Target, a DUF504 domain-containing protein from a Candidatus Woesearchaeota archaeon: MIPIKELLNKIKWDKNENPEDYTVGYYDRLKKEIIEIPYNKITHISENFMLIDANGEEKMIPLHAIKIARKKGEQLWKRPISKD

Starting minibinder, 88 residues: GRRRFRLRARVADDDDEARALAERFAGITVDASLFDEDESEDDIRGALMAAALEIFGPAAPRISSVEATDDEGRRYPFPFNGNRIVLR

Computed backbone of the complex, before any changes:
């Protein structure tokens, strides 16, 4: 299973990929749930974090918080949620 | 409990590019709940500082201060030496 940063960059730069096919899910320990967003909400990808558009503001998401990615609704990447 | 932090960077110069970067940086939030339980508040603030350096890129020498503000209005200034993060 490839690192999440490699997957995010592949979706961005690979001409054979359509970013509109993808969603990414990150875990929020307060809500105790995975929050899935369309890939196109991502505004910046870095080594250790990404920024997403959240209602006109940018929200910083650490990459290690990402737990799932889907292509056309089908899970293609996942990792375990850390214990509370 | 864990808090939400808002970032802010002040720049020494007053040109349009520096202001746009500072405005974008000021619009960034981070929720501590997205970090693992074993990540300290210092680790979270370190991540914010790394983000500042990456977003400003060549403008980093113009930064005069960086801080985070929590949802209760508490301020967490960071020592910043142009191109190096210094944490306490």
């Amino acid at each position: 299973m490839i690192p999440i940063k490699e997957l995010l960059n592949k979706i961005k730069w690979d001409k054979n990929e359509n970013p509109e096919d993808y969603t990414v899910g990150y875990y929020d320990r307060l809500k105790k749930e995975i929050i899935e967003i369309p890939y196109n909400k991502i505004t910046h990808i870095s080594e250790n974090f990404m920024l997403i558009d959240a209602n006109g503001e940018e929200k910083m998401i650490p990459l290690h918080a990402i737990k799932i990615a889907r292509k056309k609704g089908e899970q293609l990447w996942k990792r375990p949620i850390s214990k509370d | 409990g864990r808090r939400r932090f808002r970032l802010r960077a002040r720049v020494a110069d007053d040109d349009d590019e520096a202001r746009a970067l500072a405005e974008r940086f000021a619009g960034i939030t981070v929720d501590a709940s997205l970090f693992d339980e074993d990540e300290s508040e210092d680790d979270i603030r370190g991540a914010l500082m790394a983000a500042a350096l990456e977003i400003f890129g060549p403008a980093a020498p113009r930064i005069s201060s960086v801080e985070a503000t929590d949802d209760e209005g508490r301020r967490y200034p960071f020592p910043f030496n142009g191109n190096r993060i210094v944490l306490r």

The target site centred on strands bearing the nonpolar Phe49, Leu51, Met60, Ile61 and Pro62, bordered by Tyr26 to Lys32, His44 to Asn48, Glu58, Lys59 and His64. The binder met it with two helices, a strand and the loop following that strand. All structures and outcomes were computed, and none was tested experimentally. Each round introduced mutations into the best binder so far, the template, and was judged against it.

In round 1, p.Glu37Asp+p.Glu54Asp came out behind in the prediction. Loop residue Asp37 gained a salt bridge to target Arg29 and touched target Asp84. In the second helix, Asp54 kept the hydrogen bonds to target His44 and Ser46 but no longer rested against Ser46, perhaps because it was a methylene shorter.

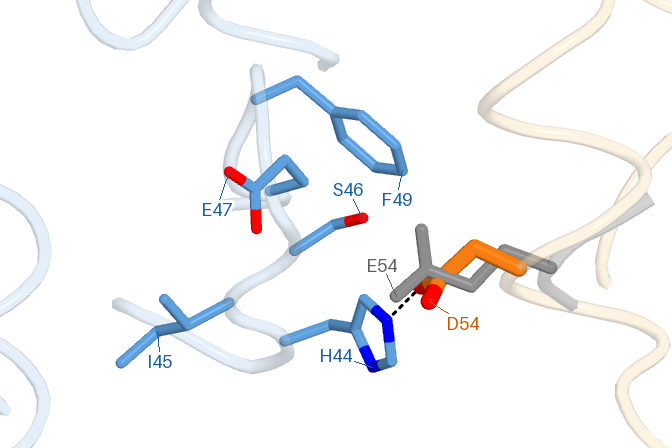
Mutation p.Glu54Asp near target His44, Ser46 and Phe49, with the old side chain gray, the new one orange and target residues blue, as in all close-ups. Throughout, dashed lines are the polar contacts of just the one model drawn; the discussion ignores those that don't recur across predictions.

Round 2, p.Leu34Gly+p.Phe35Lys, fell far behind, and no reliable complex was predicted. In the binder's loop, Leu34 had lain against target Tyr26, Asp28, Ile61 and Pro62, and Phe35 against Pro62. Replacing both with a flexible glycine and a charged lysine probably stripped the loop of its anchorage.

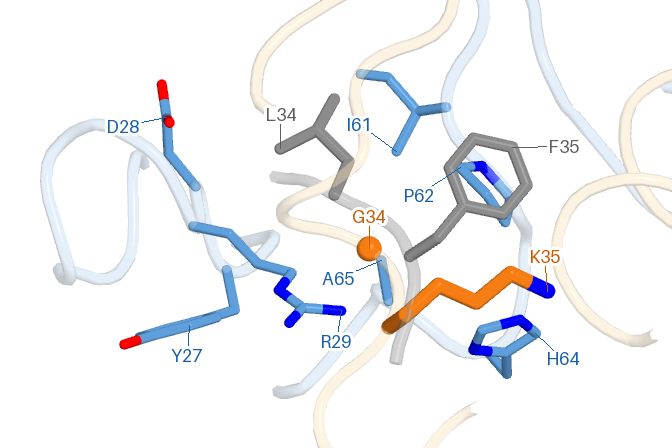
Mutations p.Leu34Gly+p.Phe35Lys near target Asp28, Ile61 and Pro62.

For p.Thr29Ile+p.Glu37Asp, in round 3, the prediction put the variant behind. Strand residue Ile29 kept the backbone hydrogen bonds to target Glu58 and Met60 and added contact with Glu57 and Lys59, while Asp37 again paired with target Arg29. These gains may have been outweighed by the loss of links from binder Arg6 to target Glu57 and from binder Gly27 to target Glu58.

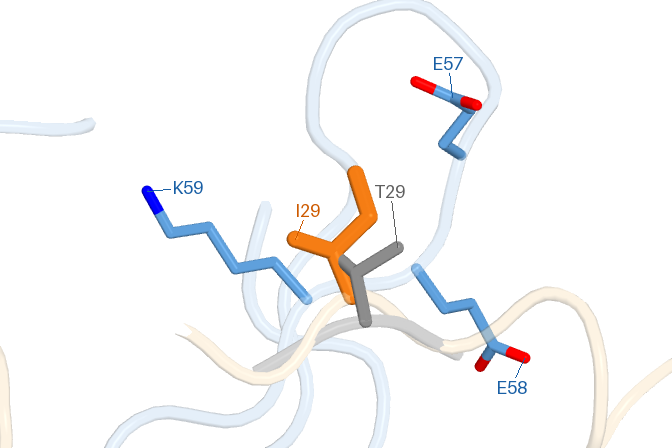
Mutation p.Thr29Ile beside target Glu57, Glu58 and Lys59.

Round 4 introduced p.Leu34Glu+p.Glu54Ala, which came out far behind, without a dependable binding mode. Glu34 would have brought negative charge close to target Asp28, and Ala54 could not supply the side-chain hydrogen bonds to target His44 and Ser46. Either could have been responsible.

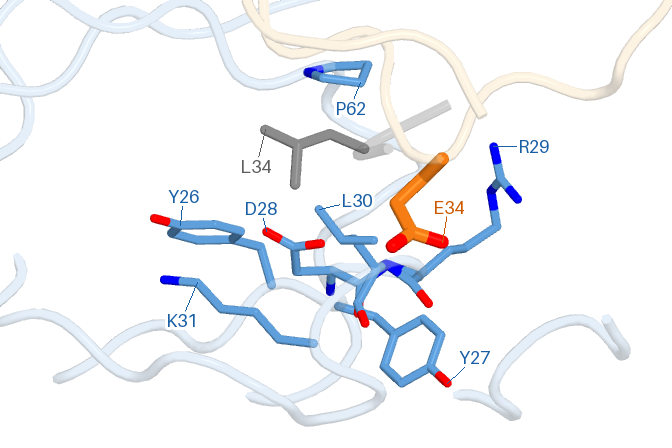
Mutation p.Leu34Glu near target Tyr26, Asp28 and Pro62, with the variant laid onto the earlier design's pose.

The round 5 variant, p.Leu34Asn+p.Glu54Asp, came out level with the template and was not retained. Asn34 still touched target Tyr26 and Ile61, and its neutral amide hydrogen-bonded to target Asp28, Lys59 and the Tyr27 backbone. Asp54 again lost the close fit to target Ser46, so a gain and a loss may have cancelled.

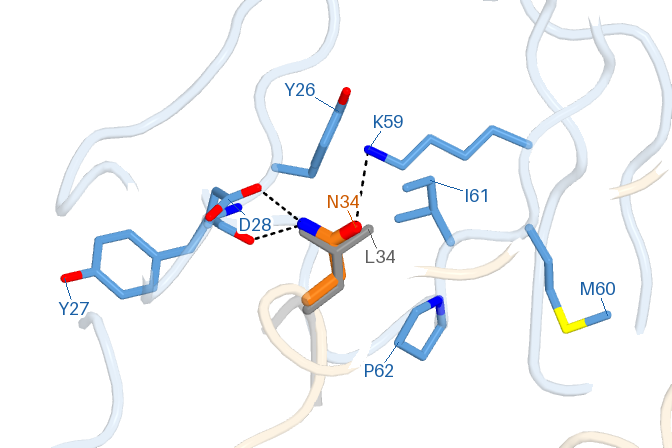
Mutation p.Leu34Asn among target Tyr26, Tyr27, Asp28 and Lys59.

With p.Asp31Gln+p.Glu39Tyr, round 6 finished behind in the prediction. Strand residue Gln31 removed a like-charge approach to target Asp28, but reduced the salt bridge with target Lys59 to a hydrogen bond and packing. Loop residue Tyr39 leaned on target His64 where glutamate had hydrogen-bonded to it. The added surface contact apparently did not repay the lost polar pairing.

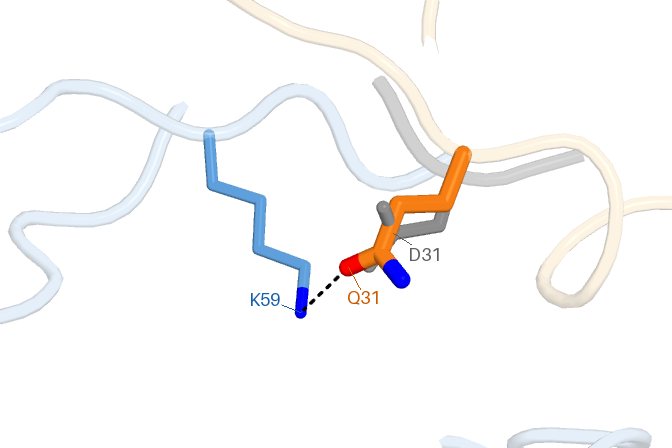
Mutation p.Asp31Gln beside target Lys59.

Round 7, p.Leu34Asn+p.Ala47Phe, came out ahead and became the template. In the second helix, Ala47 had only grazed target Met60, whereas Phe47 reached across Asn48, Phe49, Met60 and Pro62. Asn34 repeated its hydrogen bonds from round 5, and binder Asp36 gained one to target Ser82. Covering a largely nonpolar patch with a ring plausibly helped, although neither mutation was tested alone.

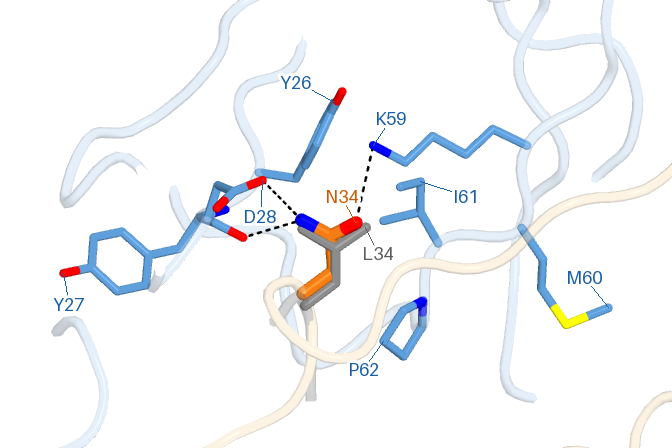
Mutation p.Leu34Asn with target Tyr26, Tyr27, Asp28 and Lys59.

In round 8, the prediction placed p.Phe25Tyr+p.Ser33Ala far ahead, and both mutations joined the template. Phe25, in the first helix, had made no persistent target contact, but Tyr25 settled against target Phe49, Leu51 and Met60. Loop residue Ala33 gave up the serine's hydrogen bond to target Asp28 while keeping the backbone bond to Arg29 and contact with Leu30. Binder Arg2 now formed a salt bridge with Asp28. Fuller coverage of the nonpolar patch and this change of partner may both have contributed.

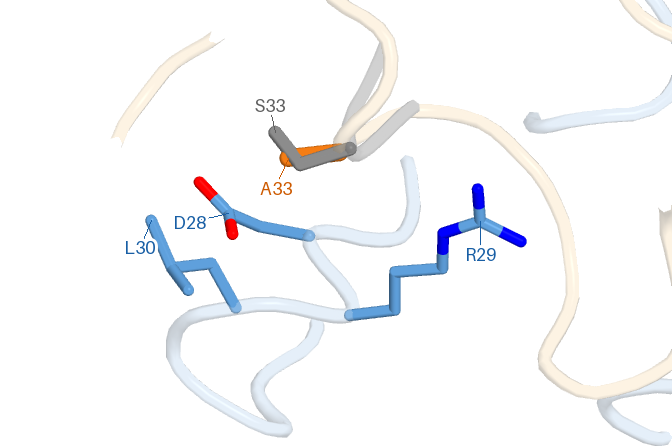
Mutation p.Ser33Ala next to target Asp28, Arg29 and Leu30.

Round 9 tested p.Arg2Val+p.Glu39Ala, which dropped far behind. Arg2, near the binder's N terminus, had engaged target Asp28 and Leu30, and Glu39 had hydrogen-bonded to target His64 and Arg29. Neither short replacement held a lasting contact, and binder Asp36 lost its grip on target Ser82, suggesting a wider loosening of the loop.

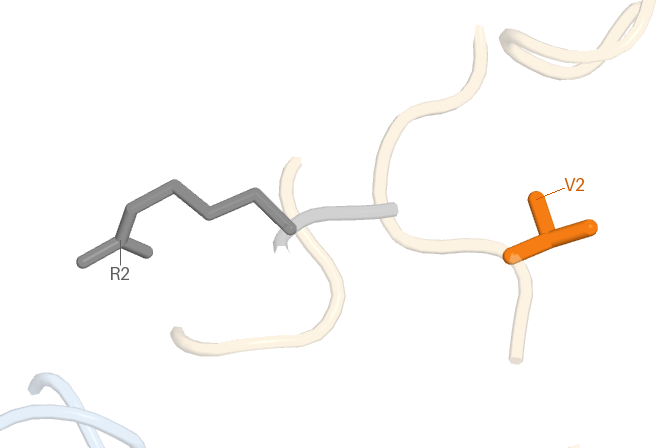
Mutation p.Arg2Val, with the old binder laid onto the new pose and no target residue close enough to draw.

The pair p.Ile28Leu+p.Thr29Ser came out behind in round 10. Just before the binder's strand, Leu28 kept contact with target Leu51, Glu58 and Met60 but lost Lys59. Ser29 preserved the backbone bond to Met60. These small changes explained little, though both mutations removed β-branching, which generally favors an extended backbone.

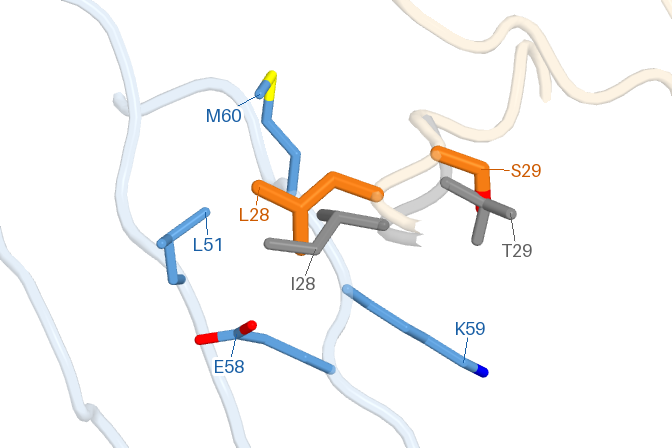
Mutations p.Ile28Leu+p.Thr29Ser against target Leu51, Glu58, Lys59 and Met60.

In round 11, p.Arg24Lys+p.Ala33Glu landed far behind in the prediction. Lys24, in the first helix, did not maintain the arginine's salt bridge to target Glu58. Glu33 kept the backbone bond to target Arg29 but left Leu30 and pressed against Asp28, where like charges would be expected to repel.

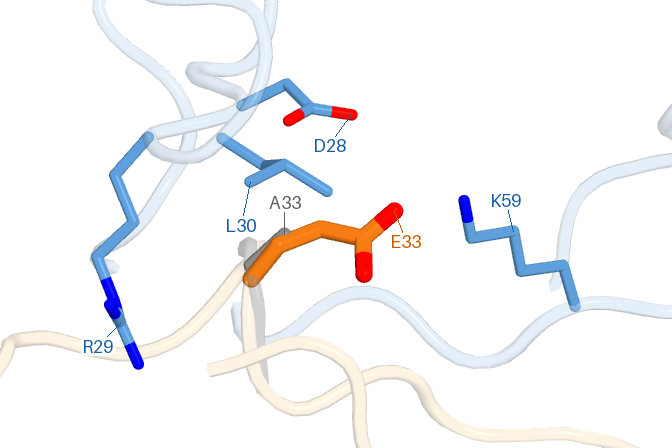
Mutation p.Ala33Glu near target Asp28, Arg29 and Leu30.

Round 12, p.Thr29Met+p.Glu54Asp, also came out far behind. Met29 added contact with target Lys59 and kept the backbone bond to Met60. In this template, Glu54 had fitted against the target's Ser46 to Asn48 loop. Asp54 retained bonds to Ser46 and Glu47 but lost those to Asn48, and touched Phe49 instead. Shorter reach may have mattered, although the methionine's share was unresolved.

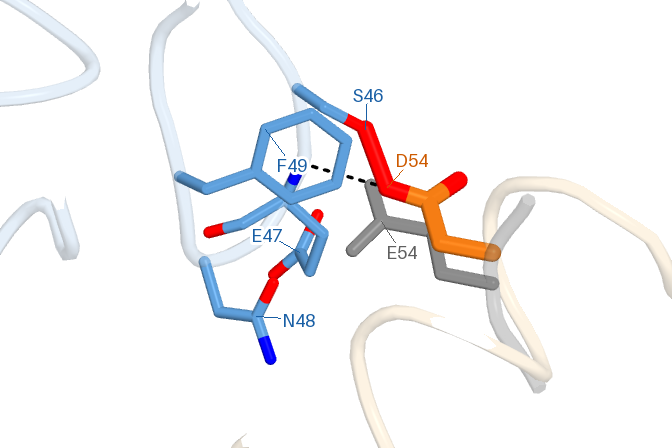
Mutation p.Glu54Asp beside target Ser46, Glu47, Asn48 and Phe49.

The prediction for p.Arg24Lys+p.Ala51Thr, in round 13, was essentially unchanged, and the template stayed. Lys24 only brushed target Leu51 and Glu58, while Thr51, in the second helix, extended the alanine's contact with target Phe49 to Met60. Unless threonine masked a cost, the Arg24 salt bridge was dispensable, which pointed to Glu33 as the larger liability in round 11.

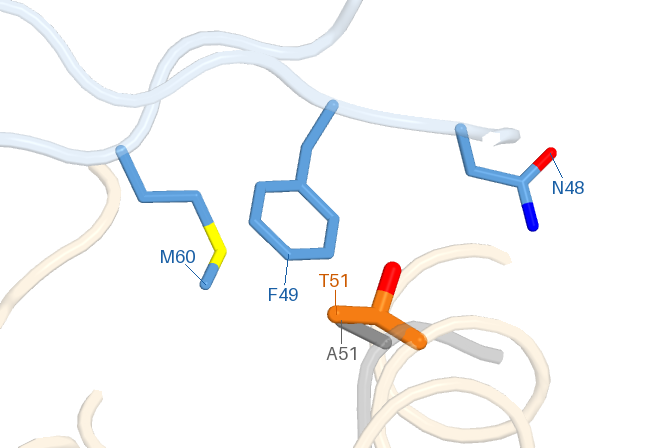
Mutation p.Ala51Thr facing target Asn48, Phe49 and Met60.

Round 14 combined p.Ala33Leu+p.Asp36Asn and ended far behind, with no trustworthy placement of the binder. Leucine may have been too bulky where Ala33 had sat against target Leu30. Loop residue Asp36 had contacted target Arg29, Ile81 and Ser82 and formed a salt bridge with Lys67, which neutral asparagine could not reproduce.

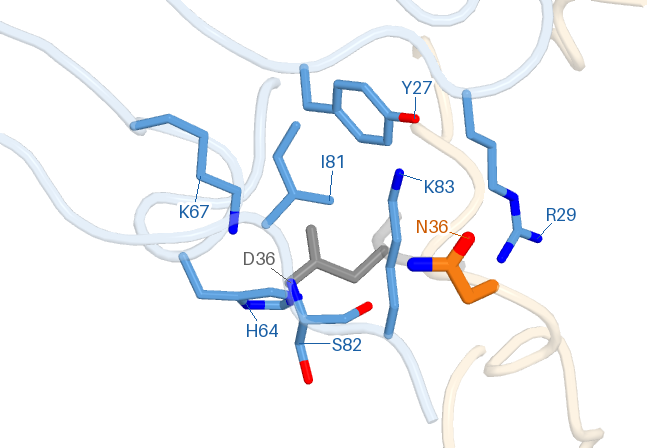
Mutation p.Asp36Asn near target Arg29, Lys67, Ile81 and Ser82, with the variant laid onto the earlier design's pose.

In round 15, p.Glu39Gln+p.Phe47Tyr trailed far behind, and the predicted arrangement was uncertain. Gln39 removed the charge from the partner of target His64, and Tyr47 added a hydroxyl to the ring that had covered target Phe49, Met60 and Pro62. Both changes looked conservative, and no reliable contacts were available to tell their effects apart.

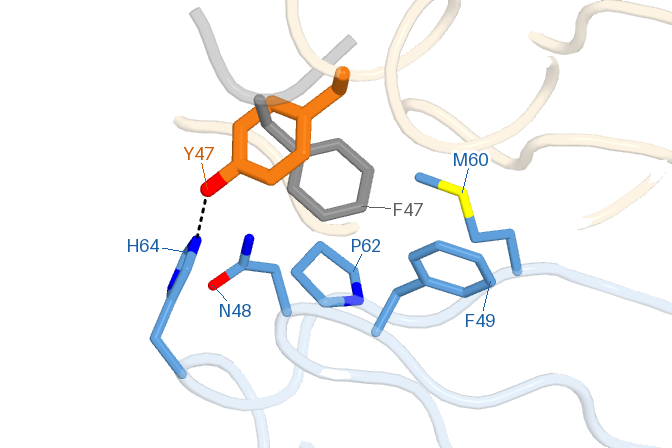
Mutation p.Phe47Tyr near target Phe49, Met60 and Pro62.

Round 16, p.Ala33Leu+p.Glu54Lys, came out far behind and yielded no credible complex. Leu33 again put bulk beside target Arg29 and Leu30. Lys54 replaced a hydrogen-bond acceptor with a donor, probably a poor match for the target's Ser46 to Asn48 loop, which had bonded to the glutamate.

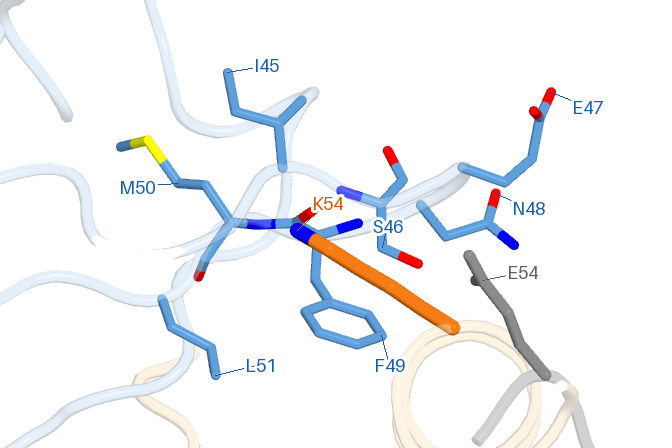
Mutation p.Glu54Lys near target Ser46, Glu47 and Asn48, with the variant laid onto the earlier design's pose.

For round 17, the prediction set p.Asp38Glu+p.Ala51Asp far behind. Loop residue Asp38 had hydrogen-bonded to target Ser82 and touched Lys83, but the longer Glu38 held neither, and binder Arg2 also disengaged. Asp51 stayed against target Phe49, placing a charge on a nonpolar surface that had accommodated alanine and threonine, probably at a cost in desolvation.

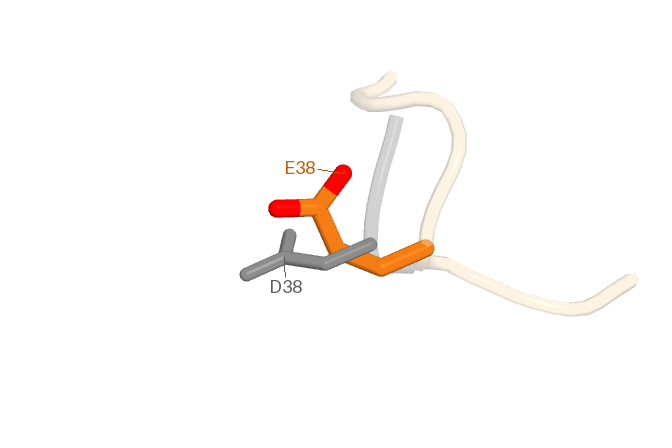
Mutation p.Asp38Glu, with the old binder laid onto the new pose and no target residue near enough to draw.

In round 18, p.Ala32Trp+p.Phe35Leu came out far behind. Loop residue Trp32 lay against target Arg29 but lost the alanine's backbone hydrogen bond to it. Leu35 only skimmed target Pro62 and His64, where the phenylalanine ring had rested. Binder Asp36 and Glu37 lost contacts with target Ser82 and Lys83, respectively, suggesting that the loop had shifted.

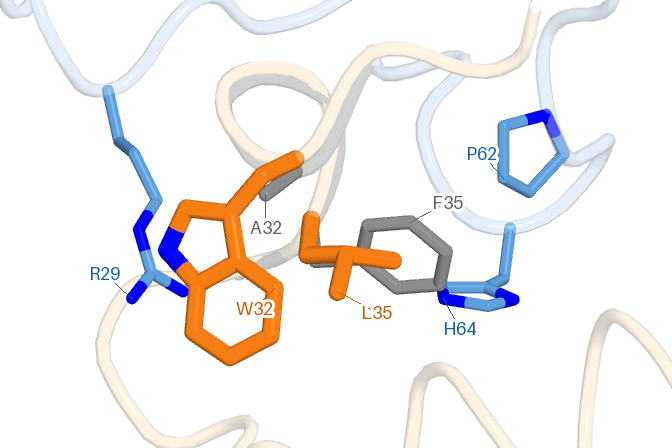
Mutations p.Ala32Trp+p.Phe35Leu around target Arg29, Pro62 and His64.

The best design overall was the round 8 template, p.Phe25Tyr+p.Ser33Ala+p.Leu34Asn+p.Ala47Phe, which came out far ahead of the start with a confidently predicted interface.

Final binder: GRRRFRLRARVADDDDEARALAERYAGITVDAANFDEDESEDDIRGFLMAAALEIFGPAAPRISSVEATDDEGRRYPFPFNGNRIVLR

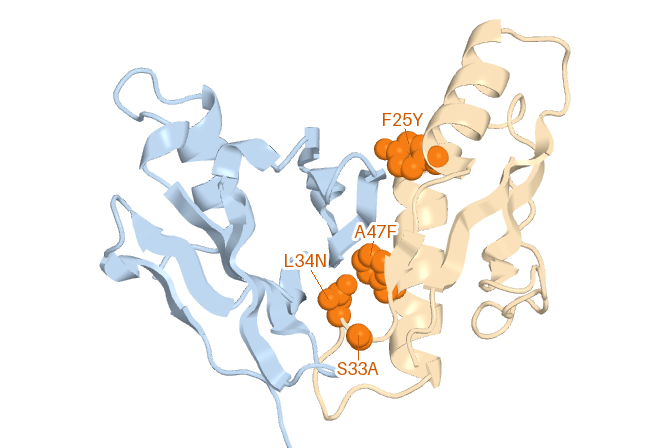
The whole final complex, with the target pale blue, the binder pale orange and side chains differing from the start as orange spheres.

Because mutations came in pairs, preferences at single positions remained inferences. The predictions favored covering target Phe49, Leu51, Met60 and Pro62 with aromatic rings at binder positions 25, 35 and 47, supported by Ile28 and a small, uncharged residue at 51. Binder Thr29 paired with the backbone of target Met60. In the loop, they favored small side chains at 32 and 33, a neutral amide at 34 bonding to the target Tyr27 backbone, and the acidic run from Asp36 to Glu39 facing target Lys32, His64, Lys67, Ser82 and Lys83. At the edges, they favored binder Arg2 opposite target Asp28 and a full-length glutamate at 54 for the target's Ser46 to Asn48 loop. They disfavored variants with new acidic side chains at 33 or 34 near target Asp28, charge at 51, bulk at 32 or 33, glycine at 34, or a hydroxyl on the ring at 47, as well as those that altered the acidic run.